Changing a minibinder against a peptidylprolyl isomerase

The binder covers a patch of a peptidylprolyl isomerase where aromatic and aliphatic side chains lie among loops and charged residues. Every structure and outcome here is computed, and none is measured.

Target sequence: MFRTSITRIARFNQLTPSISTIRPFSQTVARMTIPSLPGLQVEVTQEGSGVETKRGDTIDVHYTGTLTDGKKFDSSRDRNSPLTFTVGSGQVIKGWDEGLLGMKVGEKRILTIAPALGYGARGVGGVIPPNATLIFDTELVAIK

Starting binder, 80 residues: MSEKEKILKKLEEDFESIDNPPGYLLIQKGMENRFDELLEKYKDKDEEFVEELRKIRRKFEEKFKKLGEEFEKLKKKENQ

This is the structural model for those sequences.
């Protein structure tokens, strides 16, 4: 019953898989954050199927973008026309380029994007304020 | 094909693919970052190529201005 402490502290950041075999089912928190990219949180809200997106894929994505106060600033869904772009190639904001990799058709993700991975301190006049955190509700429609 | 020719071809392909007003915000920032990287990489190395990149950057800026104007028109209609 003793063995509490130091060994666990020394390995803390590498040992936290989401698994039921380590403790009772109190570990129900989904692994929604990608630890290797500070400032980007990814929550999978609907599973997809098939192959995963890779850097250089041309993909169709539906999205709704909101600010942290809930104000919508853009949506492809309002137009029933997804955005087509090449992922992982610098064609879009960094949070999208990284947050939409490994995604399957039909999968939905909520991306929470810190300013450094979005529009930064400059923002977009009249639309996105300086230093804005962005929330994108995304769906992968197709890999072309 | 040279590295510079590949860069120019990729930029032309990107330019031709951009035509959706709701998505322009995402693409505009990405392309701004890309041009900043390219201009920094080639400054003091190939001024002729840098000038060509600046000309292409201005074409993108004009396209984004037009898309931004279209986006604002669409937002006004949605509010009516």
């Amino acid at each position: 019953m003793f063995r509490t402490s130091i060994t666990r502290i020394a390995r803390f950041n590498q040992l936290t898989p989401s698994i039921s075999t380590i403790r009772p089912f109190s570990q129900t928190v989904a692994r929604m954050t990608i630890p290797s990219l500070p400032g980007l949180q990814v929550e999978v809200t609907q599973e997809g199927s098939g192959v995963e997106t890779k850097r250089g894929d041309t993909i169709d994505v539906h999205y709704t973008g909101t600010l942290t106060d809930g104000k919508k600033f853009d949506s492809s869904r309002d137009r029933n026309s997804p955005l087509t772009f090449t992922v992982g190639s610098g064609q879009v904001i960094k949070g999208w380029d990284e947050g939409l990799l490994g995604m399957k058709v039909g999968e939905k993700r909520i991306l929470t994007i810190a300013p450094a991975l979005g529009y930064g301190a400059r923002g977009v006049g009249g639309v996105i304020p300086p230093n804005a955190t962005l929330i994108f509700d995304t769906e992968l429609v197709a890999i072309k | 094909m040279s590295e510079k020719e590949k860069i120019l071809k990729k930029l032309e392909e990107d330019f031709e693919s951009i035509d959706n007003p709701p998505g322009y915000l995402l693409i505009q920032k990405g392309m701004e970052n890309r041009f900043d990287e390219l201009l920094e990489k080639y400054k003091d190395k190939d001024e002729e190529f840098v000038e060509e990149l600046r000309k292409i950057r201005r074409k993108f800026e004009e396209k984004f201005k037009k898309l931004g104007e279209e986006f604002e028109k669409l937002k006004k209609k949605e509010n009516q």

The hydrophobic part of the patch includes target Y63, V92, I93, W96 and F136, with D74, D78, R79, Q91, Y119 and R122 around it. Each round changes the baseline, the best binder so far, which at first is the starting design.

Round 1. Binder G23, in a loop, only grazes target Y63, D74 and L83. Does G23P push affinity up or down? Prediction: neither, it seems. The proline rests against target L83, but the pose shifts and binder L26 loses touch with target V92. Gain and loss may cancel, and the baseline stays.

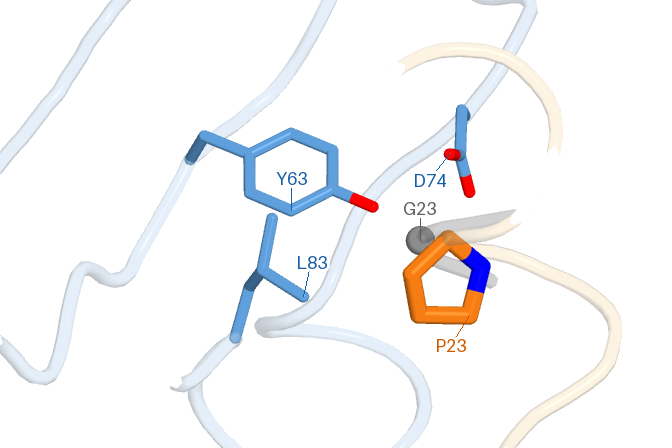
G23P beside target Y63, D74 and L83, with the old side chain gray, the new one orange and target residues blue. Dashes in these pictures mark polar contacts in a single prediction; the text counts only contacts that most of the models share.

Round 2. Binder N20, in the loop, brushes target S81, P82 and L83, while binder F71, in helix 3, brushes target F73 and D74. Is N20S/F71M better, worse or a tie? Prediction: a tie. The pose moves, and neither new residue holds a steady contact. The old contacts were probably too faint to be missed. Neither change is kept.

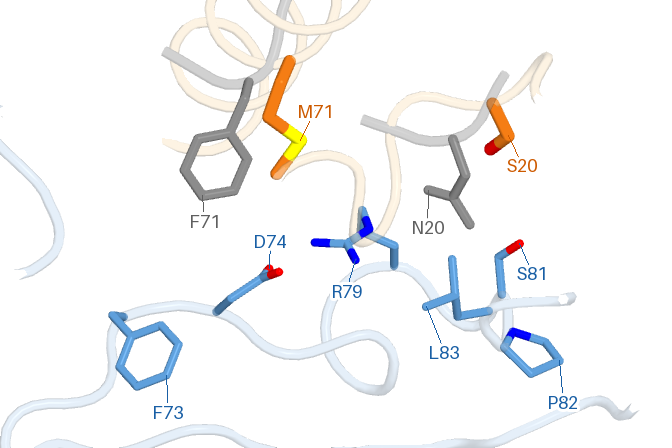
N20S/F71M, shown with target F73, D74, R79, S81, P82 and L83.

Round 3. Binder L26, in helix 2, nestles against target Y63, V92, I93, W96 and F136, and its backbone hydrogen-bonds to target I93 and Y119. Would L26A be a step backward? Prediction: yes, binding worsens. The variant has no reliable placement on the target. A methyl group is probably too small to fill the hydrophobic pocket, so leucine stays.

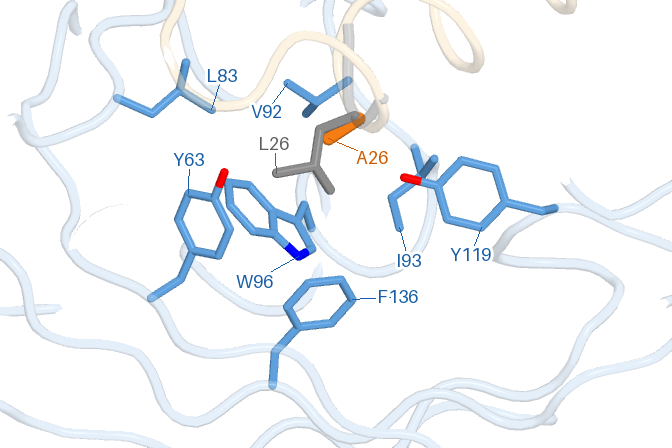
L26A among target Y63, L83, V92, I93, W96, Y119 and F136.

Round 4. Binder L74, in helix 3, just reaches target R79. True or false: L74H would favor binding over the baseline. Prediction: false; binding is about the same. The histidine finds no lasting partner, and a shifted pose brings binder F71 against target S89 and Q91. Position 74 seems to contribute little here, and the baseline stands.

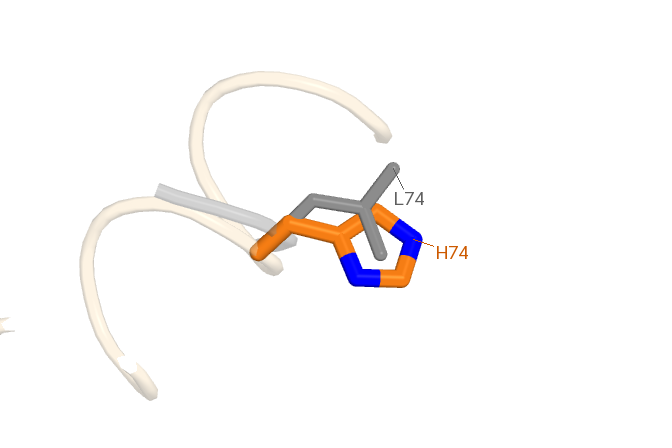
L74H, with the old binder laid onto the new pose and no target residue near enough to draw.

Round 5. Binder L25, in helix 2, leans on target Y119 and V124 and hydrogen-bonds to Y119 through its backbone. Which way does L25A move affinity? Prediction: neither way. Alanine still touches both residues, although the pose shifts, the hydrogen bond goes and binder L26 parts from target V92. A small side chain apparently suffices at this edge of the pocket, but the change is not adopted.

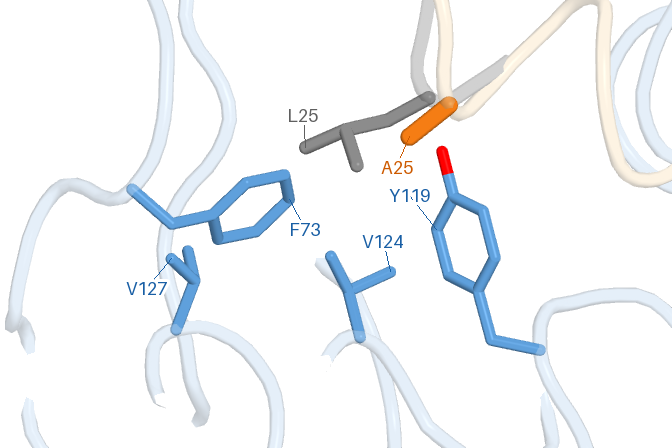
L25A near target F73, Y119, V124 and V127.

Round 6. Binder K29, in helix 2, lies against target I93 and Y119, and binder F71 skims target F73 and D74. Which tag fits K29N/F71I: better, worse or tie? Prediction: worse. The complex can no longer be modelled with confidence. Asparagine lacks the long carbon chain that lysine lays on the target, which may matter, but the two changes cannot be separated. Both are dropped.

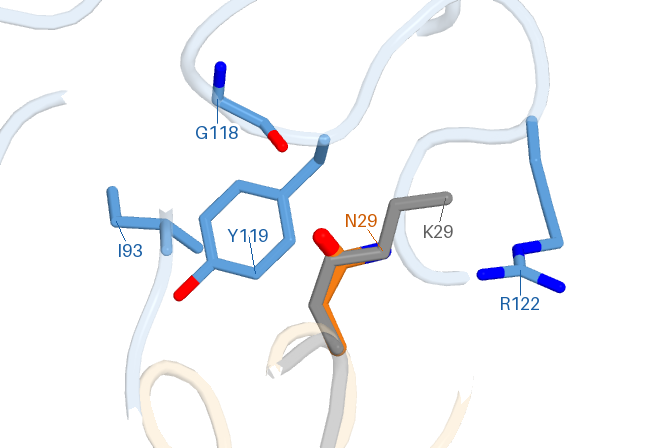
K29N with target I93, G118, Y119 and R122.

Round 7. Binder F15, in helix 1, has no steady contact with the target. Would F15H set the binder back? Prediction: no, it is a large step forward. Histidine makes no lasting contact either. Elsewhere, binder M31 settles against target Q91 and binder L26 loses target V92. These contacts hardly explain so large a gain, which may come from the way the binder's helices sit together. F15H enters the baseline.

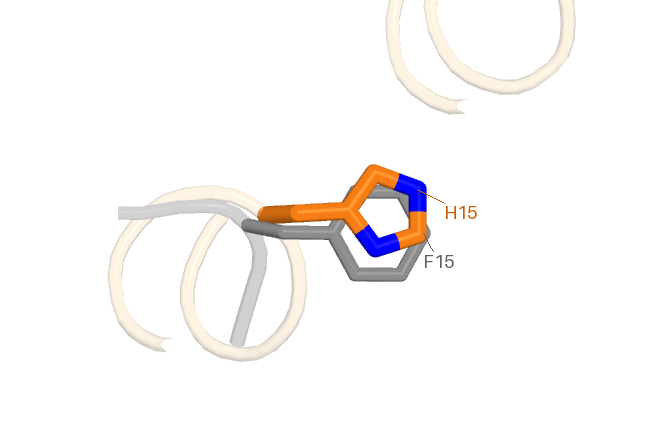
F15H, with no target residue close enough to be shown.

Round 8. Binder K29 rests on target I93 and Y119. True or false: K29F would favor binding. Prediction: false; it strongly disfavors binding. The ring keeps both partners and adds target G118 and R122. However, binder L25 loses its backbone hydrogen bond to target Y119, and binder E78 moves away from the like charge of target D78. A rigid ring may fit less well than a slim, flexible lysine, even while touching more of the surface. Lysine stays.

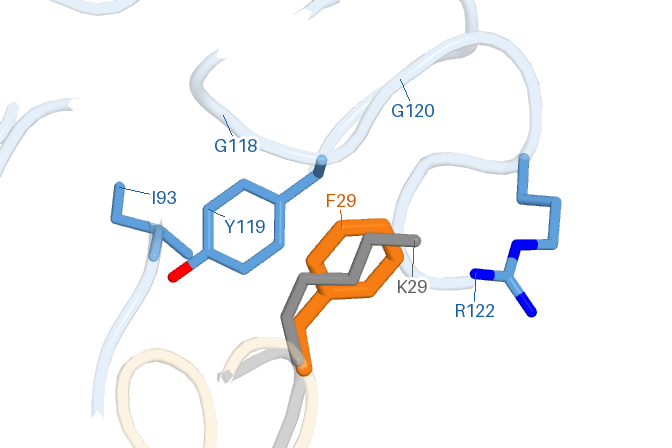
K29F beside target I93, G118, Y119, G120 and R122.

Round 9. Binder M31, in helix 2, now sits against target Q91. Would you expect M31V to raise or lower affinity? Prediction: it lowers it sharply. No dependable pose emerges. Valine is shorter, branches close to the backbone and suits a helix less well, so it may disturb both the contact and the helix carrying L26. Methionine is retained.

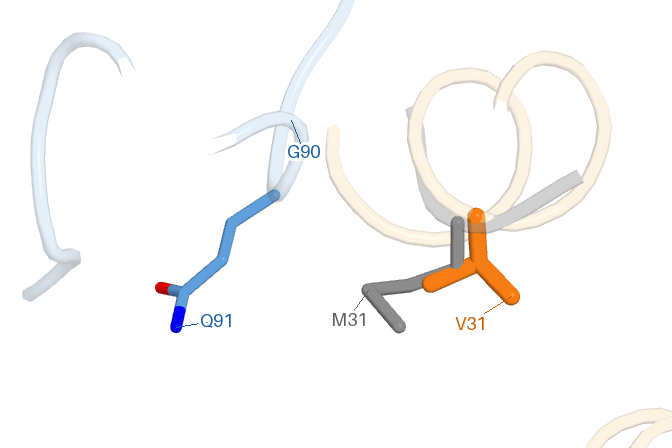
M31V next to target G90 and Q91.

Round 10. In this baseline, binder L26 touches target Y63, I93, W96 and F136, with backbone hydrogen bonds to I93 and Y119. Is L26P better, worse or a tie? Prediction: far worse. Proline keeps its contacts with I93 and W96, including the backbone bond, but loses Y63, F136 and the bond to Y119. Binder I27 picks up target L83. Like alanine, proline probably leaves the pocket underfilled, and the change is discarded.

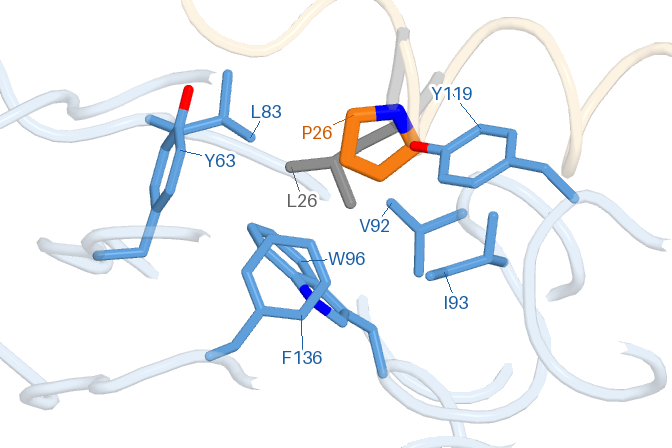
L26P amid target Y63, L83, V92, I93, W96, Y119 and F136.

Round 11. Binder Q28, in helix 2, has no regular partner on the target. Would Q28S be a step backward? Prediction: no, a big step forward. Serine has no partner either, but salt bridges appear from binder E32 to target R122 and from binder K75 to target D74. These may outweigh binder K29 nearing the like charge of R122 and binder L25 no longer pressing on target Y119. The effect seems indirect, and Q28S joins F15H in the baseline.

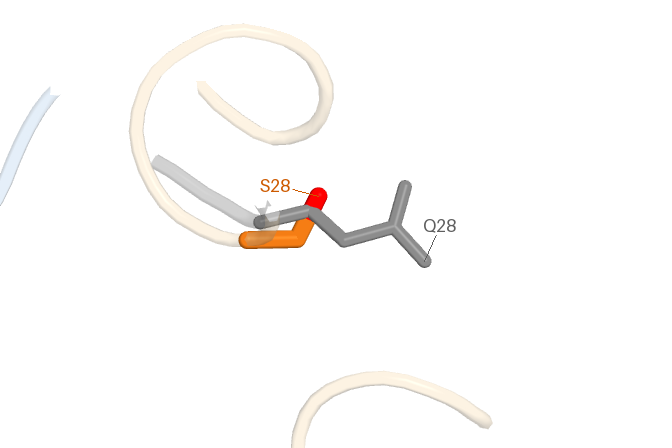
Q28S, with no target residue within drawing range.

Round 12. Binder K6, in helix 1, makes no steady target contact, and binder I27, in helix 2, grazes target L83, Q91 and V92. True or false: K6R/I27N would favor binding. Prediction: true. Arginine also goes without a partner, while asparagine hydrogen-bonds to the backbone of target Q91. Binder L26 trades target F136 for L83 and V92, and binder E78 nears the like charge of target D74. Firmer contact at position 27 may help, but neither change is tested alone. Both are carried forward.

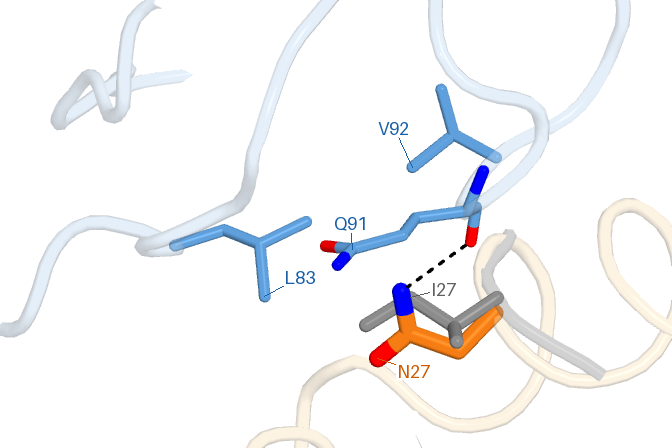
I27N beside target L83, Q91 and V92.

Round 13. Binder N27 hydrogen-bonds to the backbone of target Q91. Does N27F send affinity up or down? Prediction: neither direction, it seems. The ring gives up that bond and spreads over target L83, F85, Q91 and V92, while binder L26 loses L83. Hydrophobic contact appears able to stand in for the polar bond here. Asparagine remains in the baseline.

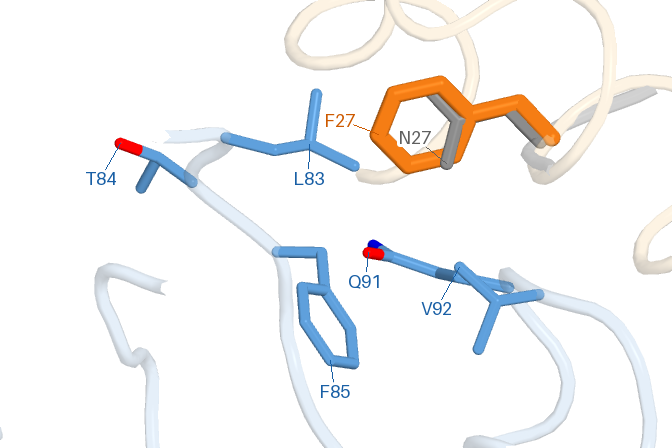
N27F with target L83, T84, F85, Q91 and V92.

Round 14. Binder M31 now makes only glancing contact with target G90 and Q91. How would you tag M31R: better, worse or tie? Prediction: much worse. The binder's position on the target becomes uncertain. Such light contacts do not explain the loss. Since valine also fares badly, the position may need an unbranched, uncharged side chain, perhaps to support the binder's own fold. M31 stays.

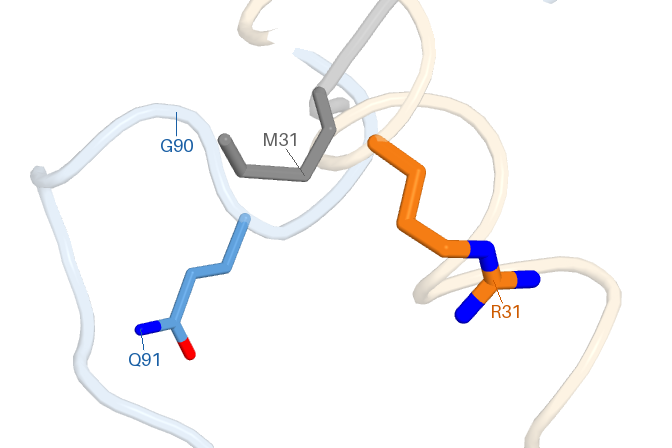
M31R near target G90 and Q91.

Round 15. Binder E78, in helix 3, forms a salt bridge with target R79 but also lies near the acidic target residues D74 and D78. Would reversing its charge with E78R be a step backward? Prediction: yes, binding worsens greatly. No trustworthy pose is found. Arginine would face the positive charge of R79, and that pairing seems to matter more than the neighboring acids. Glutamate is kept.

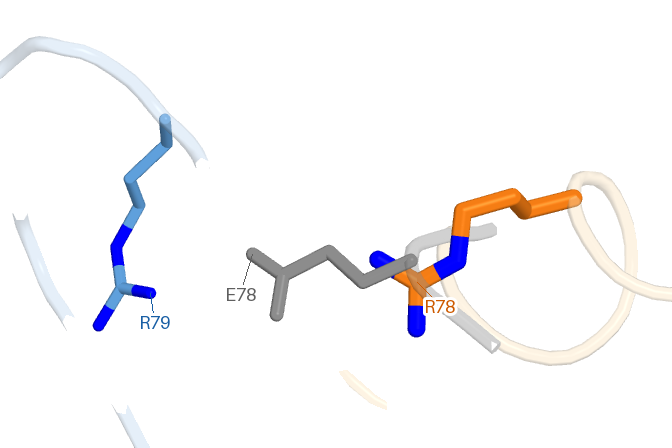
E78R and target R79, with the variant laid onto the earlier design's pose.

Round 16. Binder P22, in the loop, rests on target R79 and hydrogen-bonds to it through the backbone. True or false: P22T would favor binding. Prediction: true. Threonine touches target Y63, S76 and R79, and its backbone bonds to Y63 instead. Binder L26 regains target F136, binder L25 and F71 meet target D74, and binder E78 draws away from that acid. A less rigid loop may let the binder settle more closely. P22T is adopted.

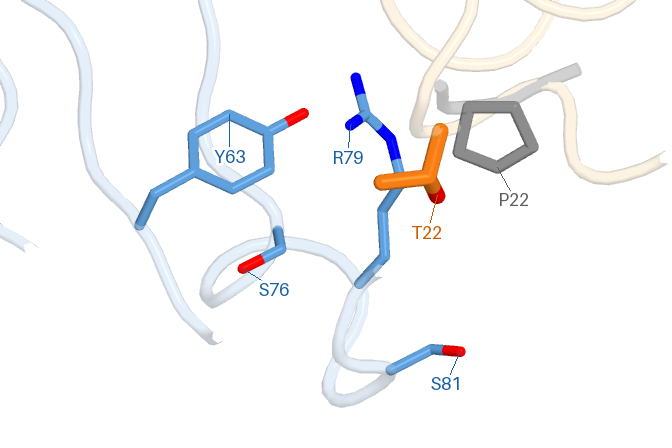
P22T among target Y63, S76, R79 and S81.

The best design overall carries K6R/F15H/P22T/I27N/Q28S. It is predicted to bind far better than the starting binder, and its interface is modelled with confidence.

Final binder: MSEKERILKKLEEDHESIDNPTGYLLNSKGMENRFDELLEKYKDKDEEFVEELRKIRRKFEEKFKKLGEEFEKLKKKENQ

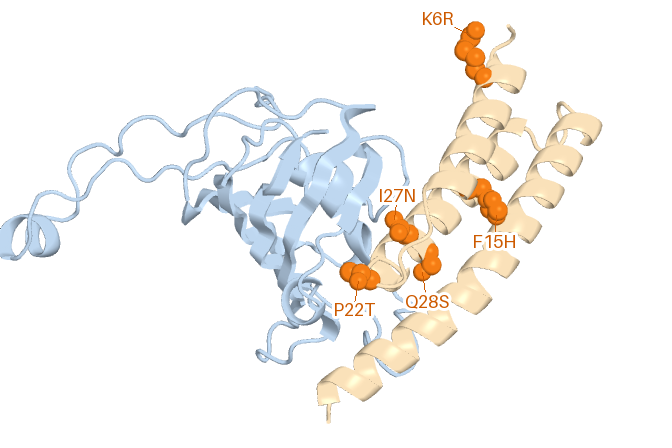
The whole final complex, with the target pale blue, the binder pale orange and side chains that differ from the start as orange spheres.

What does this target want from a binder? Above all, the predictions favor a leucine at binder position 26, filling the pocket of target Y63, V92, I93, W96 and F136 and pairing backbone to backbone with I93. Beside it, they favor threonine over proline at 22, against target Y63, S76 and R79, and a slender lysine at 29, across target I93 and Y119. Position 27 accepts either asparagine or phenylalanine near target Q91, which binder D14 and I18 also touch. Position 25 tolerates alanine in the starting design.

At the rim, the favored design sets acids opposite the target's arginines, with binder E78 facing R79 and binder E32 facing R122. The predictions also favor histidine at binder position 15, serine at 28 and methionine at 31, although these have little or no direct contact with the target. They argue against alanine or proline at 26, phenylalanine at 29, valine or arginine at 31, and arginine at 78.